The target is an antibiotic biosynthesis monooxygenase from Micrococcales.

Target sequence: MSVTAIATLTFKPECLEEAQEAVGRTLKFTRTFDGCLGVDVLIDRVDETRWLLVESWESAEHNAAYLSYRSSQGVKSELAPFLAGPPSVAKYDLSHV

Starting antibody Fv, with heavy (HC) and light (LC) chains each numbered sequentially: VH: EVQLQESGPSLVKPSQTLSLTCSVTGDSVTRGVWSWIRKFPGNKLEYMGYISYGGNTYYHPSLKSRISITRDTSKNQHYLQLSSVTTEDTATYYCANRGYRYWGEGTLVTVSA VL: DIVLTQSPATLSVTPGDSVSLSCRASQSLFFLVHWYQQKSHESPRLLIKYAKKLESGIPSRFSGSGSGTDFTLSINSVETEDFGMYFCQQSVTKPKTFGGGTKLEIK

Nothing here rests on measurement; all structures and outcomes are predicted.

How should a variant with HC V33Y, LC S28N and LC V92T rank against the starting design?

Prediction: Far below it. Originally, HC V33 rests against target L37 and E58, LC S28 makes a backbone hydrogen bond with target Y69, and LC V92 touches that tyrosine while pairing backbones with target D34. Tyrosine might crowd the valine's site, but the variant has no reliable pose to confirm this. The start remains the parent, meaning the best design so far.

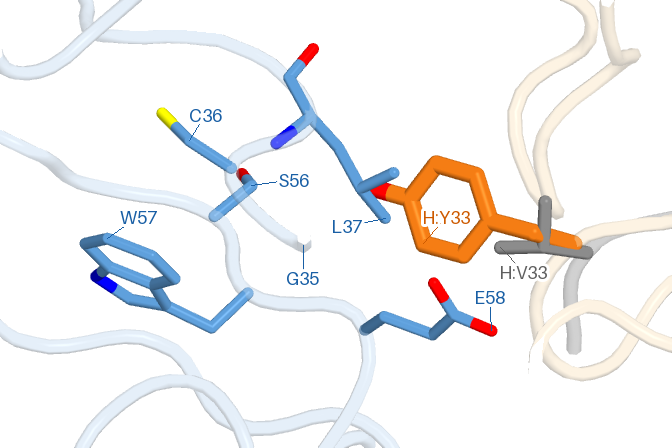
HC V33Y is overlaid on the parent's pose near target L37 and E58, with the old side chain gray, the new orange and the target blue. Only one of the repeated predictions is pictured each time, with dashes for its possible hydrogen bonds; the description keeps to bonds found in a majority of the models.

Which tag fits LC F30L with LC V92I: better, worse or tie?

Prediction: Worse, by a wide margin. The parent's LC F30 lies along target helix residues S68, Y69 and S72, and LC V92 also meets target Y69. Both changes preserve hydrophobicity, so shape may matter, but the variant cannot be placed with confidence. Neither is kept.

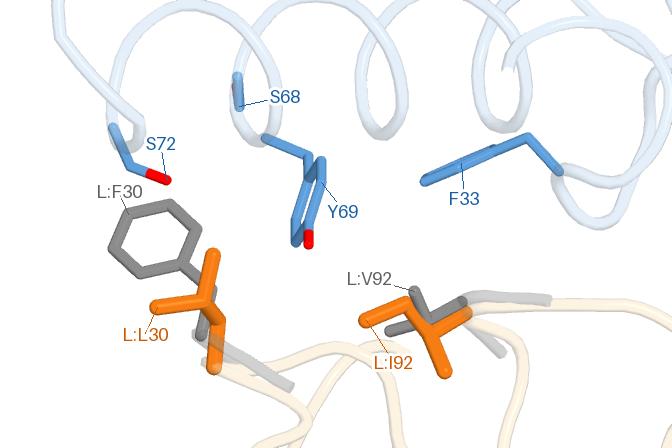
LC V92I and F30L are shown with target F33, S68, Y69 and S72.

Suppose HC S52G and LC K49R are present. Is a poorer binder expected?

Prediction: Yes, a much poorer one. In the parent, HC S52 grazes target L37, and framework residue LC K49 forms a salt bridge with target E61. Arginine keeps the positive charge, and the uncertain pose leaves the loss unexplained. The parent stays.

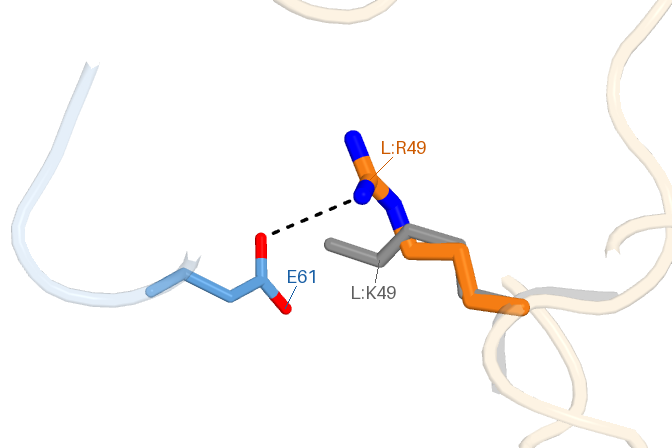
LC K49R is shown with target E61.

Should LC F30L, L32T and T93P together keep, gain or lose predicted binding?

Prediction: Likely to lose a great deal. In the parent, LC L32 nestles against target F33, A65 and Y69, near the helix contacts of LC F30, while LC T93 skims the target's T32–D34 stretch. Smaller side chains could cover less surface, and proline could distort its loop, but no dependable pose emerges. All are dropped.

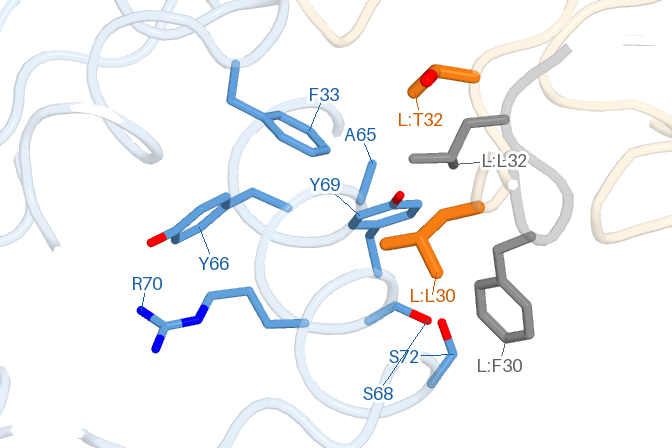
LC F30L and L32T are overlaid on the parent's pose near target F33, A65, Y69 and S72.

Where should LC S91A with LC V92L rank against the parent?

Prediction: Above it. In the third LC binding loop, alanine gives up serine's hydrogen bond to target D34. Leucine retains valine's backbone bond to target D34 and contact with Y69, and also reaches target F33. Covering both aromatic rings plausibly outweighs the losses, which include the LC S28 bond to target Y69. Both changes carry forward.

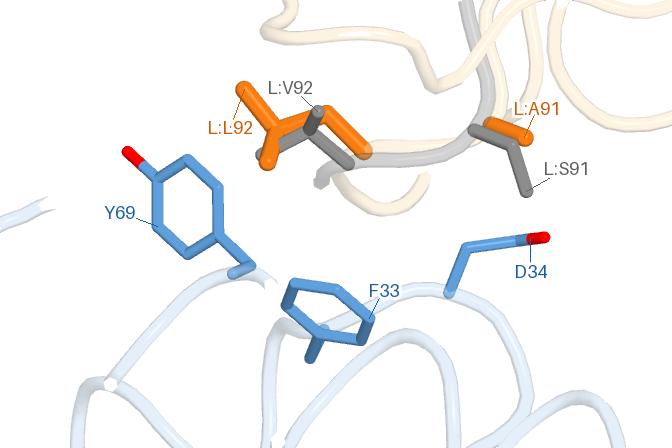
LC V92L and S91A are shown with target F33, D34 and Y69.

Is HC R31G with LC K94T better, worse or a tie?

Prediction: Worse. LC K94 hydrogen-bonds to the backbone of target R31 and C36. Threonine, presumably too short, keeps only the backbone pairing with target T32. HC R31 merely brushes target H96 in this parent, but HC Y53 also loses its packing against target S2 and L37, so either change could contribute. Neither is kept.

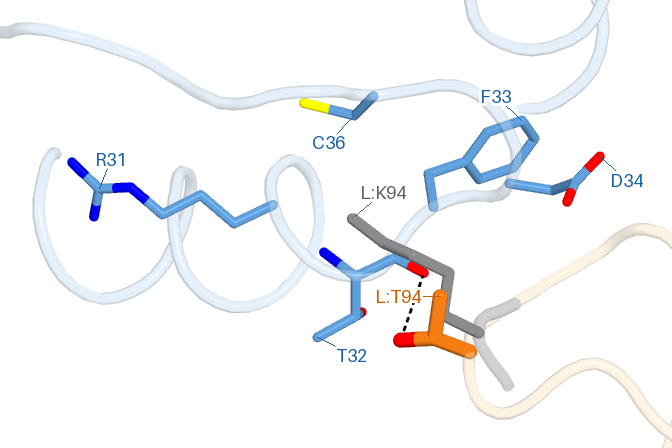
LC K94T is shown with target R31, T32 and C36.

With HC Y50K, HC Y53F, LC F30H and LC L32I, does modelled binding become poorer?

Prediction: Yes, far poorer. The parent's HC Y50 and Y53 both press on target L37, while LC F30 and L32 meet target Y69. A charged lysine may suit the target's leucine poorly, but without a trustworthy pose the cause remains open. The parent stands.

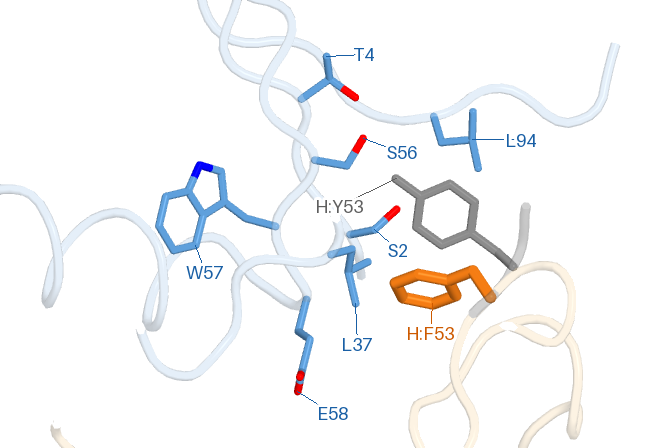
HC Y53F is shown with target S2, L37 and L94.

Would you expect HC T30Y with LC F30S to keep, gain or lose binding?

Prediction: Likely to keep it. Serine at LC 30 still touches target Y69 and hydrogen-bonds to target S72, while LC F31 gains contact with target A65, suggesting the lost ring is dispensable. HC 30 loses its faint contact with target L94 and H96, and HC Y53 loosens from target S2 and L37. The tie leaves the parent unchanged.

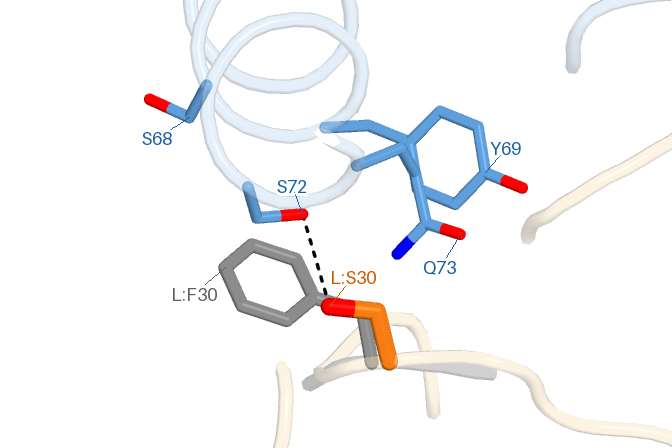
LC F30S is shown with target S68, Y69, S72 and Q73.

How should a trial of HC S52D, HC G54R and LC V33I rank against the parent?

Prediction: Above it. In the second HC binding loop, aspartate settles against target L37, which serine only grazes. Arginine replaces a glycine with no stable contact and hydrogen-bonds to target S56 and the L37 backbone. Its reach and donor groups probably help, though this trial does not isolate them. LC 33 has no lasting target contact before or after. All three changes carry forward.

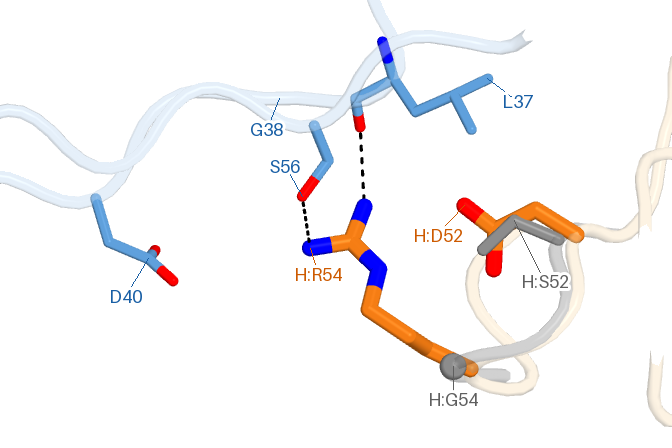
HC G54R and S52D are shown with target L37 and S56.

Better, worse or tie: which describes HC Y53N with LC K49F and LC T93S?

Prediction: Worse. Asparagine scarcely reaches target S2, L37 and L94, which the tyrosine covers. Phenylalanine at LC 49 touches target E61 but cannot form lysine's salt bridge, and HC R54 loses its bond to the target L37 backbone. Any of these losses could matter, while LC 93 stays peripheral. The changes are dropped.

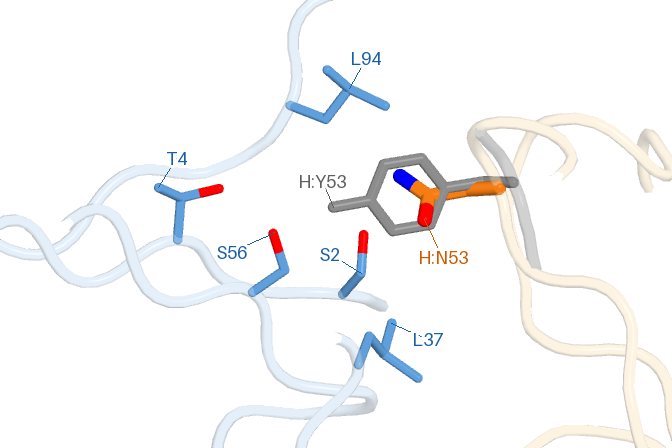
HC Y53N is shown with target S2, L37 and L94.

Suppose the parent takes HC D52G, R54H and R101P, plus LC L32Y. Is a poorer binder expected?

Prediction: Yes, a far poorer one. Tyrosine at LC 32 keeps leucine's contacts and adds hydrogen bonds to the backbone of target A65 and Y69. However, HC 52 and 54 let go of the target's L37–S56 patch, which may cost more. HC 101 makes no steady contact either way, though proline could reshape its loop. The parent stays.

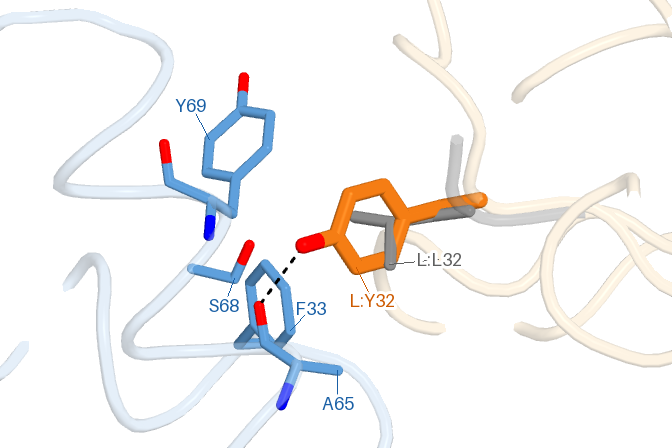
LC L32Y is shown with target F33, A65, S68 and Y69.

Are HC R31T and D52L together expected to keep, gain or lose binding?

Prediction: Likely to lose binding. In this parent, HC R31 lies against target H96 and hydrogen-bonds to it, whereas the shorter threonine hardly reaches. Leucine preserves the HC 52 contact with target L37, but HC Y53 and R54 lose their hold on that residue, suggesting a disturbed loop. Neither change is kept.

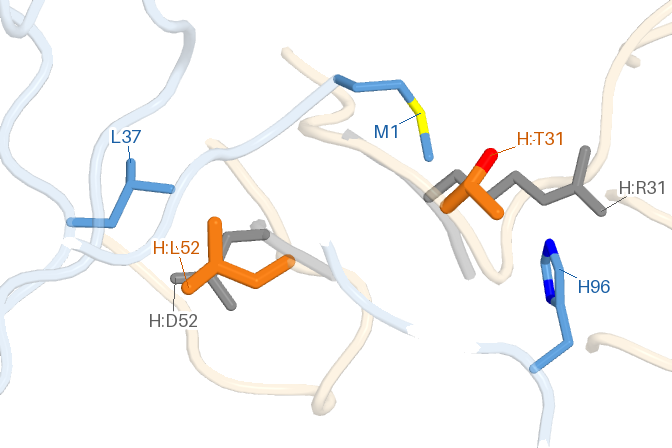
HC R31T and D52L are shown with target M1, L37 and H96.

Where should HC R31V, HC G99L and LC L32P place the design relative to the parent?

Prediction: Far below it. Valine touches target H96 without arginine's hydrogen bond, and HC 99 trades a backbone bond to target E58 for contact with target H62. Proline at LC 32 abandons target F33 and Y69. Lost bonds and aromatic coverage may both contribute, and the parent stands.

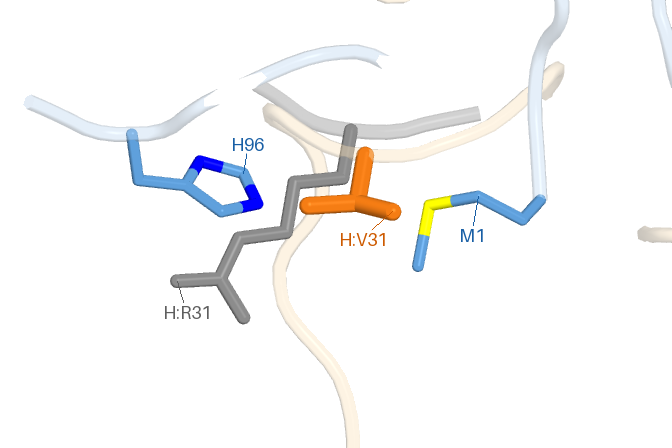
HC R31V is shown with target M1 and H96.

How would you tag HC D52M and R101S combined with LC F30A and P95D: better, worse or tie?

Prediction: Better. Methionine takes over aspartate's contact with target L37, plausibly a better hydrophobic match. Alanine at LC 30 retains only target Y69, but neighboring LC F31 gains target A65 and Y69, perhaps using the freed space. HC R54 loses its bond to the target L37 backbone. HC 101 and LC 95 lack stable contacts before and after, so their contribution is unclear. All four changes carry forward.

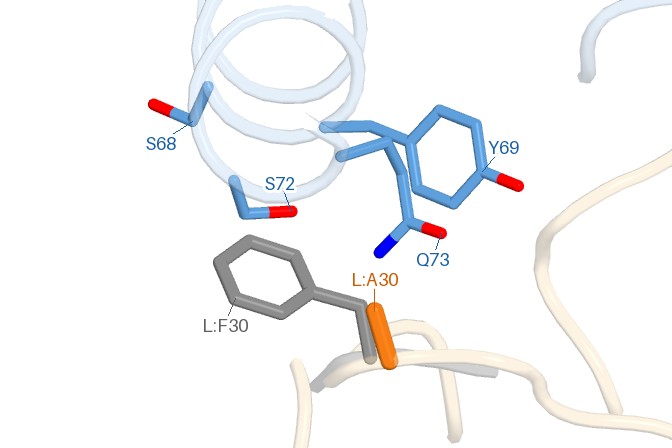
LC F30A is shown with target S68, Y69, S72 and Q73.

If HC G32Y joins LC L29M, A91S and L92F, is predicted binding poorer?

Prediction: Yes, much poorer. The parent's HC G32, LC L29 and LC A91 touch the target only lightly, whereas LC L92 fits against target F33 and Y69. Every replacement is larger, so crowding is possible, but no reliable pose shows it. None is kept.

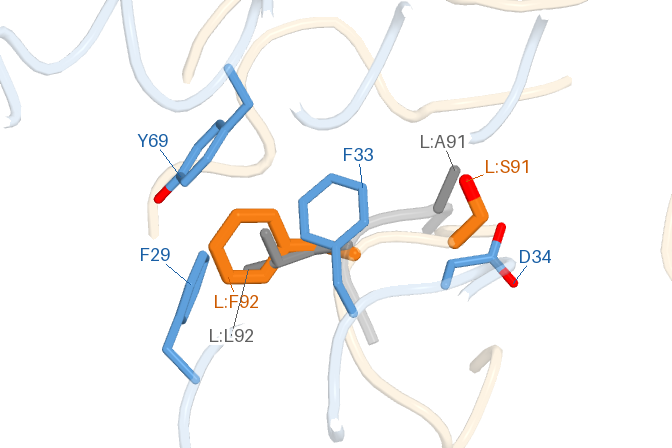
LC L92F and A91S are shown with target F33, D34 and Y69.

The best design overall carries HC S52M, G54R and R101S with LC F30A, V33I, S91A, V92L and P95D. It is predicted to bind far better than the start, through a confidently modelled interface.

Final sequence: VH: EVQLQESGPSLVKPSQTLSLTCSVTGDSVTRGVWSWIRKFPGNKLEYMGYIMYRGNTYYHPSLKSRISITRDTSKNQHYLQLSSVTTEDTATYYCANRGYSYWGEGTLVTVSA VL: DIVLTQSPATLSVTPGDSVSLSCRASQSLAFLIHWYQQKSHESPRLLIKYAKKLESGIPSRFSGSGSGTDFTLSINSVETEDFGMYFCQQALTKDKTFGGGTKLEIK

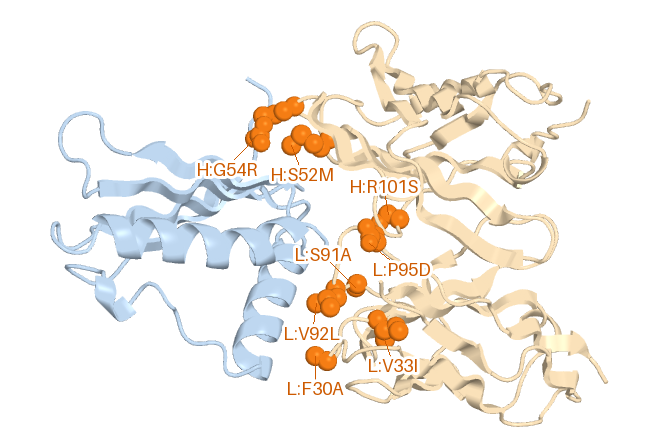
The final complex is shown with the target pale blue, the binder pale orange and side chains that differ from the start as orange spheres.

The predictions favor covering two hydrophobic patches. Target L37 takes nonpolar and aromatic partners at HC V33, Y50, M52 and Y53. Target F33 and Y69 take leucines at LC 32 and 92, with a small residue at LC 30 and phenylalanine at LC 31 along the target helix. Around these patches, they favor long, basic side chains: HC R31 at target H96, HC R54 at target S56, LC K49 at target E61, LC K96 at target D34, and LC K94 at the backbone of target R31 and C36.

They disfavor variants that replace LC L32 or HC Y53, shorten HC R31 or LC K94, alter LC K49, put glycine at HC 52, or put threonine, isoleucine or phenylalanine at LC 92. Because every trial combines changes, each single-position preference remains an inference.